Substitutions in a minibinder against Sll1130

The starting design was a 64-residue minibinder with two main helices, and it had no reliably predicted position on its target, the bacterial protein Sll1130. All structures and binding effects here were computed and, however plausible, were never measured.

Target sequence: MNTIYEQFDVVIVPVPFTDRQSDIRRPALILSDAPAFNNRIGHSVMAMITSAKNAPWPLDTPIEDTRSAGLFTPSVVRMKLFTLEHKYILDCVGSLSKQDRLMVKSAFPHVFKLG

Starting design: MLTREEAERTLRTTFRLFIAIYERLKRESGDPAAVEALRQILVGILKDWLAWLPGMSLDFSGFN

Co-folded model of the target and the binder:
Amino acid sequence: MNTIYEQFDVVIVPVPFTDRQSDIRRPALILSDAPAFNNRIGHSVMAMITSAKNAPWPLDTPIEDTRSAGLFTPSVVRMKLFTLEHKYILDCVGSLSKQDRLMVKSAFPHVFKLG
Amino acid sequence: MLTREEAERTLRTTFRLFIAIYERLKRESGDPAAVEALRQILVGILKDWLAWLPGMSLDFSGFN
Repeated sequence: MNTIYEQFDVVIVPVPFTDRQSDIRRPALILSDAPAFNNRIGHSVMAMITSAKNAPWPLDTPIEDTRSAGLFTPSVVRMKLFTLEHKYILDCVGSLSKQDRLMVKSAFPHVFKLG
Repeated sequence: MLTREEAERTLRTTFRLFIAIYERLKRESGDPAAVEALRQILVGILKDWLAWLPGMSLDFSGFN
């Protein structure tokens, strides 16, 4: 059992939840640290990835290099956070480019007013 | 792919982790406005997810 989900990996998840039987498959960004959290618990803290065409949320962070992220359409990282157990992750499709990681790192602390 | 039961369990796990994050910041922060802002954000996110699961409830008193 050596599947390791690293911070800034882009994964496919069956979220949002639904009562109907459906094949909901959405990209999400791993935000939690693998050695300190992901590997210890078997869960990761994630942010949704959604279309850049959707109505914006505060702190939406565009993904400039969609190819590295394994994404095919203009997308943003949305600070709609959730956790998911690793057994429910459907696929790992890429990871953010270095520049996109820097942009998320710049935006994410503002969600919490940490300082 | 998730059954109703699995989705409820996943949201309860998210809920418990959000409580833990909130309580840690509450203990470690010297800024009550930042703690209140975090509480409102985390509760808002949970309520957004909860709307996908009609009939499920969560006890938000842990965010007091």

Each design was made from, and compared with, the best one so far, called the working design. Substitutions always refer to the binder.

With p.Trp49Ala in helix 2, computed binding went down. A large aromatic side chain became a methyl group, but neither version could be placed reliably on the target, so contacts could not explain the drop.

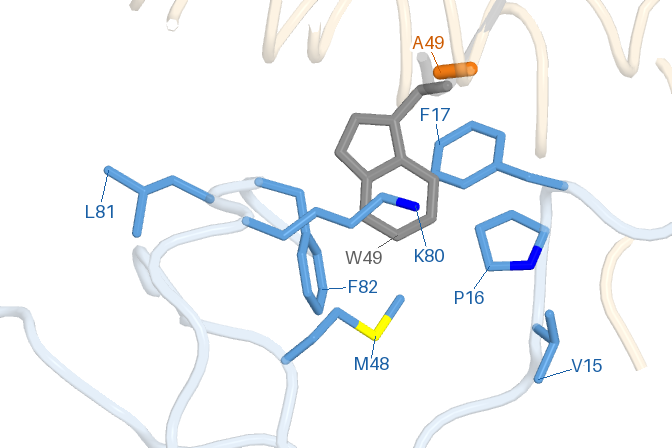
p.Trp49Ala near target Pro16, Phe17 and Phe82, with the old side chain gray, the new one orange and target residues blue. Here and below, any dashes link polar atoms that lie close in one sampled model; some don't hold up in repeat predictions, and the text doesn't count them.

The helix 1 pair p.Leu11Met and p.Phe18His lowered computed binding. The binder's placement remained uncertain, and the effects of the two substitutions could not be separated.

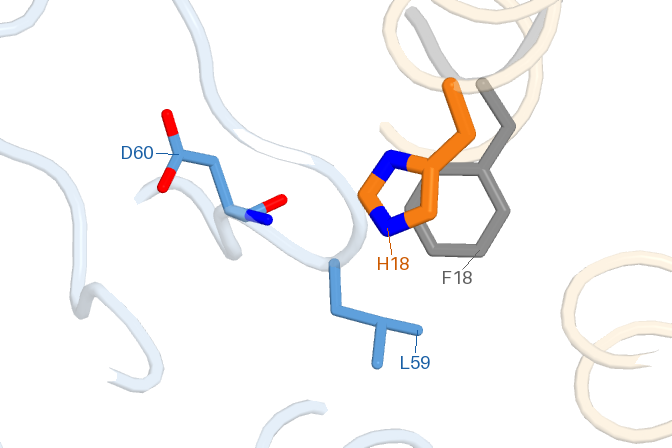
p.Phe18His near target Leu59 and Asp60, with the old binder laid onto the new pose.

After p.Ile45Ser in helix 2, computed binding went up sharply, and this became the working design. The binder now had a defined position, with its Ser45 resting against target Leu81 and hydrogen bonding to that residue's backbone. A small hydroxyl side chain probably let the helix approach the target strand and satisfy a backbone polar group, which bulky, nonpolar isoleucine could not do.

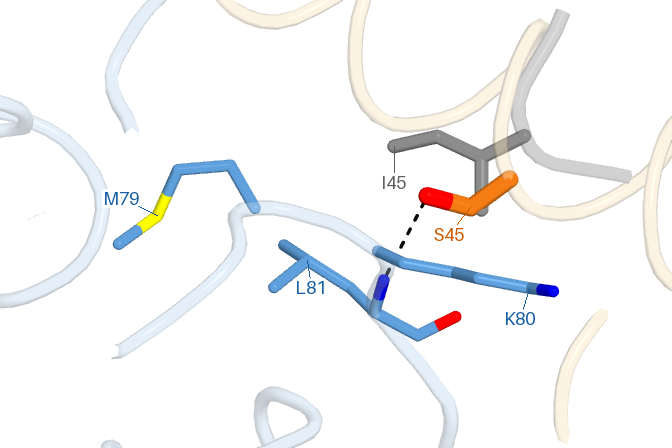
p.Ile45Ser beside target Met79, Lys80 and Leu81.

Combining p.Ala7Ile and p.Thr14Val in helix 1 sent computed binding far down. Binder Ala7 had touched target Phe17, while binder Thr14 had lain against target Phe82 and Thr83, hydrogen bonding to the latter's side chain and backbone. The variant had no dependable placement. Valine resembles threonine in shape but lacks its hydroxyl, and isoleucine needs more room than alanine, so either could have been responsible.

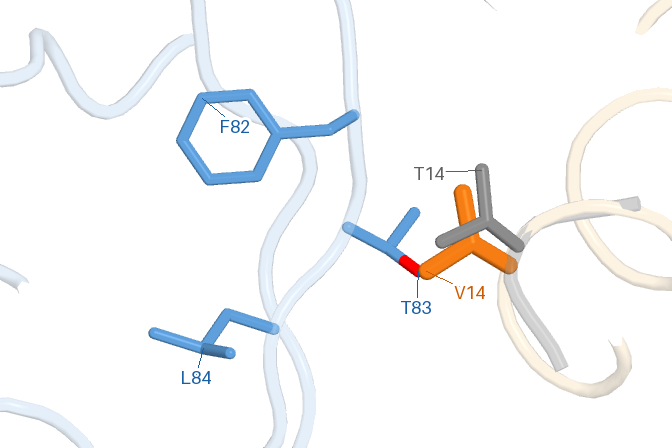
p.Thr14Val near target Phe82, Thr83 and Leu84, with the variant laid onto the earlier pose.

The design carrying p.Glu6Arg and p.Phe18Tyr, both in helix 1, showed a steep fall in computed binding and could no longer be placed with confidence. Binder Glu6 had hydrogen bonded to target Tyr88, and binder Phe18 had nestled against target Leu81 and Phe82. The charge reversal, a hydroxyl pushed into a nonpolar contact, or both may have done the damage.

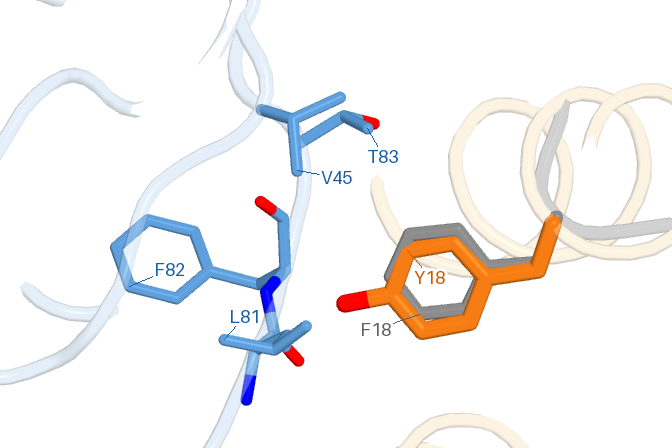
p.Phe18Tyr near target Val45, Leu81 and Phe82, with the variant laid onto the earlier pose.

With p.Leu17Asn in helix 1, computed binding dropped a long way. Asparagine kept leucine's contacts with target Phe37 and Thr83 and added a hydrogen bond to Thr83, while binder Arg24 gained contact with target Leu114. The contacts alone did not explain the loss. Possibly, shielding an amide from water beside an aromatic ring cost more than the new bond repaid.

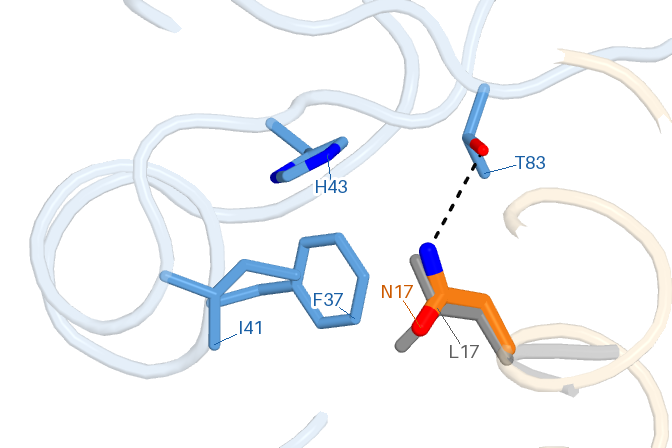
p.Leu17Asn among target Phe37, His43 and Thr83.

At the same position, p.Leu17Val raised computed binding and joined Ser45 in the working design. Valine still met target Phe37 and Thr83. Elsewhere, binder Trp52 gained contact with target Pro16 as binder Leu2 lost it, and binder Ala7 and Leu53 left target Phe17. Taken with the asparagine result, this suggested a preference for a compact nonpolar side chain.

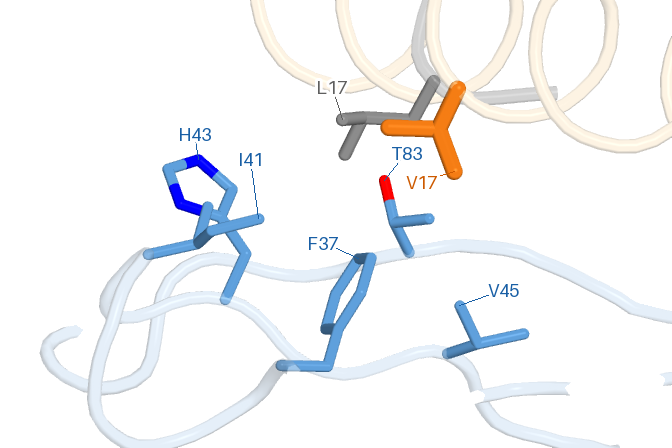
p.Leu17Val among target Phe37, Val45 and Thr83.

The neighboring substitution p.Phe18Ile brought computed binding down heavily. Isoleucine reached target Leu81 but no longer Phe82, and the binder shifted. Its Val17 came away from target Phe37, and its Ile41 and Ser45 stopped packing against target Leu81. New salt bridges, from binder Arg9 to target Glu85 and binder Glu28 to target Lys113, did not compensate. The aromatic ring seemed to help seat both helices.

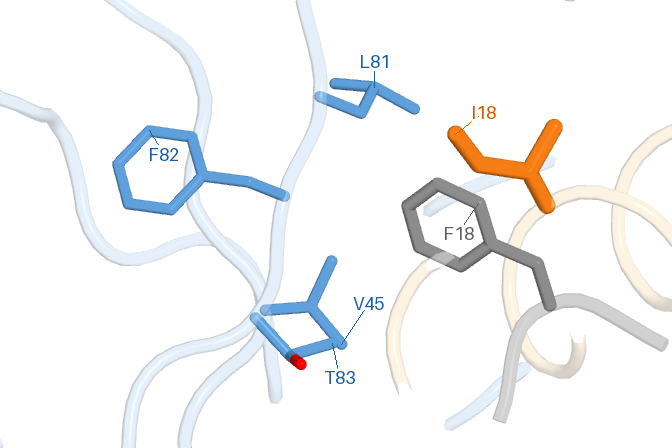
p.Phe18Ile beside target Val45, Leu81 and Phe82.

When p.Glu6Ser and p.Ile21Tyr were made together in helix 1, computed binding fell greatly. Serine only grazed target Tyr88, losing glutamate's hydrogen bond. Tyrosine reached target Val111 and Leu114, where isoleucine had made no consistent contact, and binder Ala7 and Leu53 returned to target Phe17. Serine may have been too short or tyrosine too bulky, but neither was tested alone.

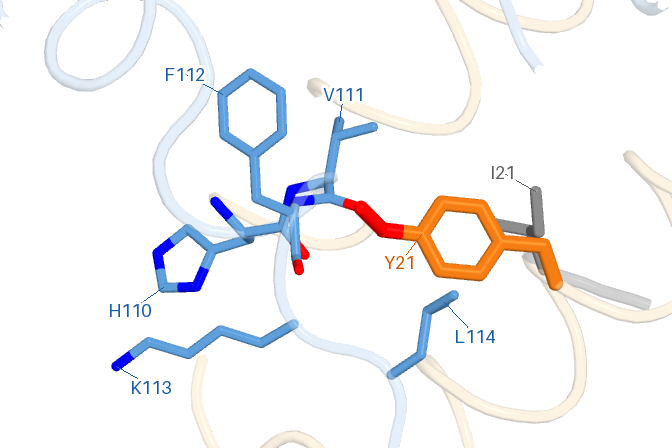
p.Ile21Tyr near target His110, Val111 and Leu114.

On its own, p.Glu6Gln left computed binding about level, so the working design kept Glu6. Glutamine still lay against target Tyr88, although the hydrogen bonds to that tyrosine from binder positions 6 and 9 disappeared. Neither those bonds nor the negative charge appeared essential.

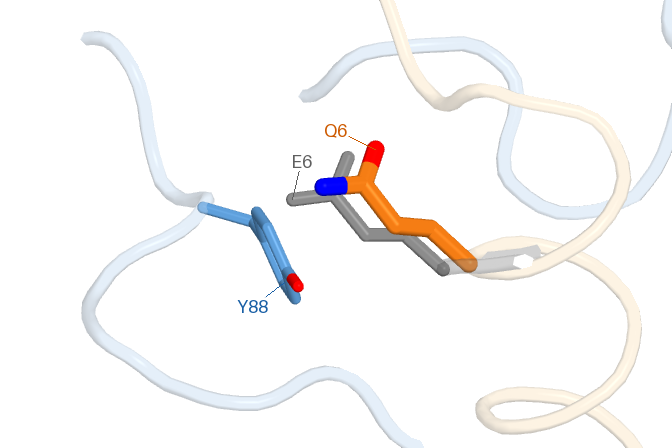
p.Glu6Gln beside target Tyr88.

With p.Glu6Leu, computed binding went down. Leucine also touched target Tyr88, but binder Leu2, Trp49 and Trp52 lost packing against target Pro14, Val15 and Pro16, respectively, while contacts formed with target Phe17 and Leu114. Since glutamine had lost the hydrogen bond without penalty, a likelier explanation was that this position suited a long polar side chain better than a branched, greasy one.

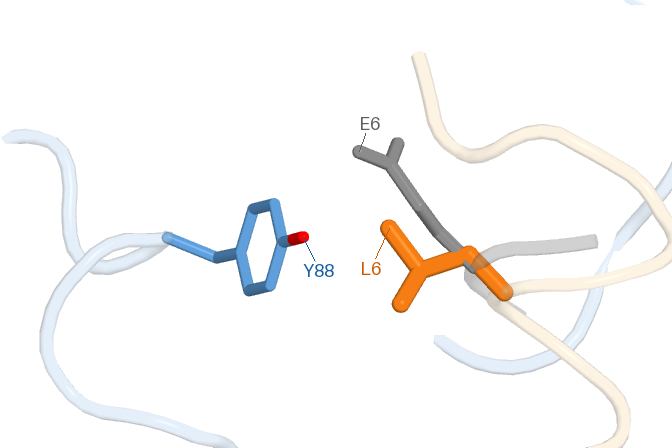
p.Glu6Leu beside target Tyr88.

In helix 2, p.Ser45Leu caused a large drop in computed binding. The serine's hydrogen bond to the backbone of target Leu81 was no longer possible, and the binder's position became uncertain again. Leucine thus behaved like the original isoleucine, supporting a need for small size, a hydroxyl, or both.

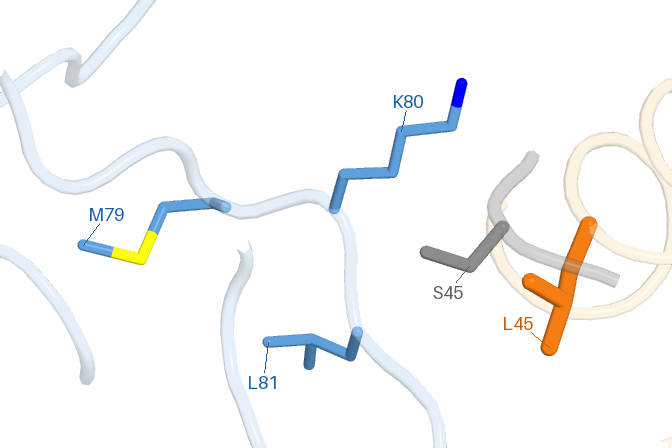
p.Ser45Leu beside target Met79, Lys80 and Leu81.

Earlier in that helix, p.Leu38Gln reduced computed binding. Leucine had pressed against target Val111, whereas glutamine merely brushed target Pro109, His110 and Val111. The lost hydrophobic contact probably mattered more than the hydrogen bond that binder Ser45 gained to the backbone of target Met79.

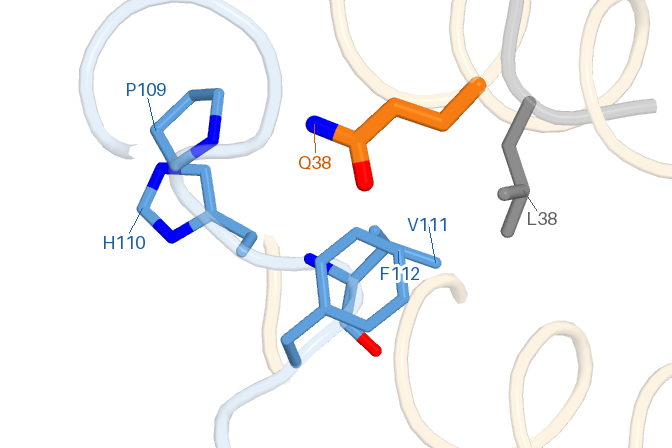
p.Leu38Gln near target Pro109, His110 and Val111.

The helix 1 substitution p.Arg9Val made no real difference to computed binding and was not kept. Arginine had hydrogen bonded to target Tyr88, while valine found no lasting partner. That bond again looked dispensable, though a new contact between binder Ile21 and target Leu114 may have offset its loss.

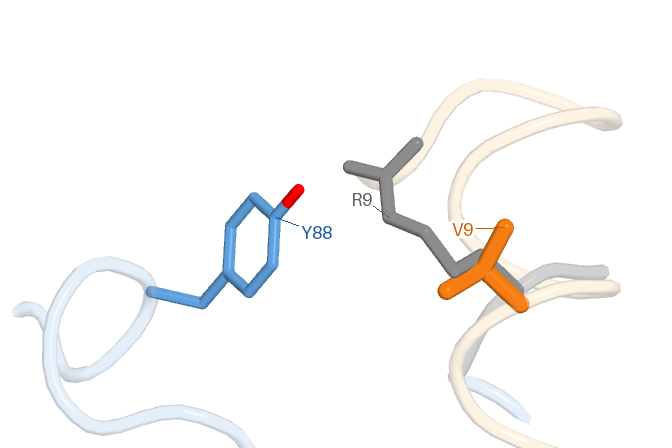
p.Arg9Val near target Tyr88.

Together, p.Trp49Ala and p.Trp52Glu in helix 2 moved computed binding up, and both entered the working design. Binder Trp49 had covered target Val15, Pro16, Phe17 and Phe82, while binder Trp52 had touched target Pro16 and Thr18 and hydrogen bonded to the Pro16 backbone. Both replacements contacted target Phe17, as binder Thr10 and Leu11 now did, and binder Ile21 met target Leu114. Removing the bulky rings may have let target Phe17 settle between the helices. Neither substitution could take sole credit, and p.Trp49Ala alone had lowered computed binding in the starting design, so context seemed to matter.

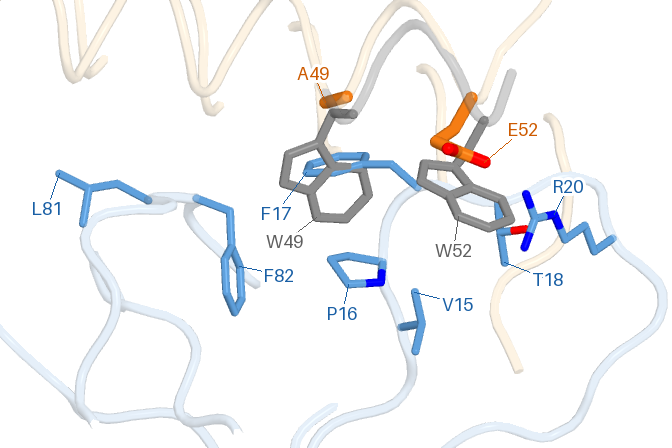
p.Trp49Ala and p.Trp52Glu around target Pro16, Phe17, Thr18 and Phe82.

Following p.Glu52Gln, computed binding was essentially unchanged, and Glu52 stayed in the binder. Both side chains leaned on target Phe17, which suggested that their similar shape mattered more than charge.

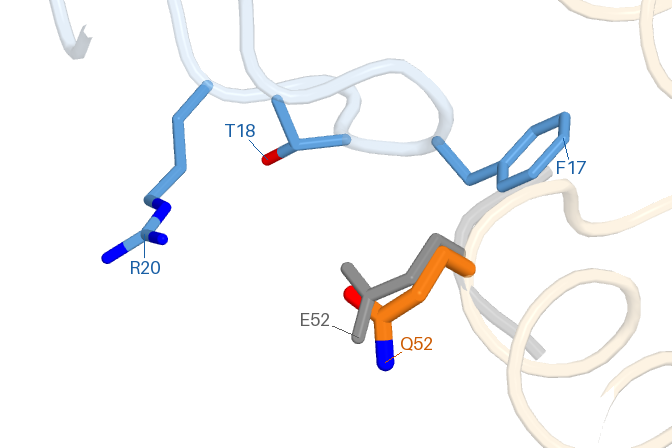
p.Glu52Gln near target Phe17, Thr18 and Arg20.

The best design overall carried p.Leu17Val, p.Ile45Ser, p.Trp49Ala and p.Trp52Glu. Its computed binding was far above that of the start, and its interface was predicted with confidence.

Final design: MLTREEAERTLRTTFRVFIAIYERLKRESGDPAAVEALRQILVGSLKDALAELPGMSLDFSGFN

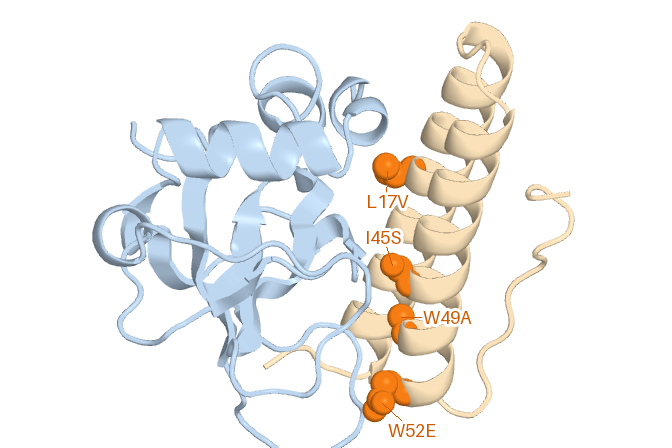
The whole final complex, with the target pale blue, the binder pale orange and side chains that differ from the start as orange spheres.

The predictions favored a binder that gripped the target strand from Leu81 to Thr83 with both helices. The clearest preferences were a small polar serine at binder position 45, bonded to the backbone of target Leu81, a phenylalanine at binder position 18 against target Leu81 and Phe82, and a compact nonpolar valine at binder position 17 against target Phe37 and Thr83. Binder Thr14 hydrogen bonded to the same strand, though it was never changed alone.

Around that core, the predictions favored leucine at binder position 38, near target Val111, and glutamate or glutamine at binder position 6, beside target Tyr88. Around target Phe17, they preferred binder Ala49 with glutamate or glutamine at position 52 to a pair of tryptophans. Charge at binder positions 6, 9 and 52 appeared dispensable. The binder changes to avoid were a bulky hydrophobic residue at 45, an amide at 17 or 38, leucine at 6 and trading the ring at 18 for a branched side chain, even when new hydrogen bonds or salt bridges appeared in return.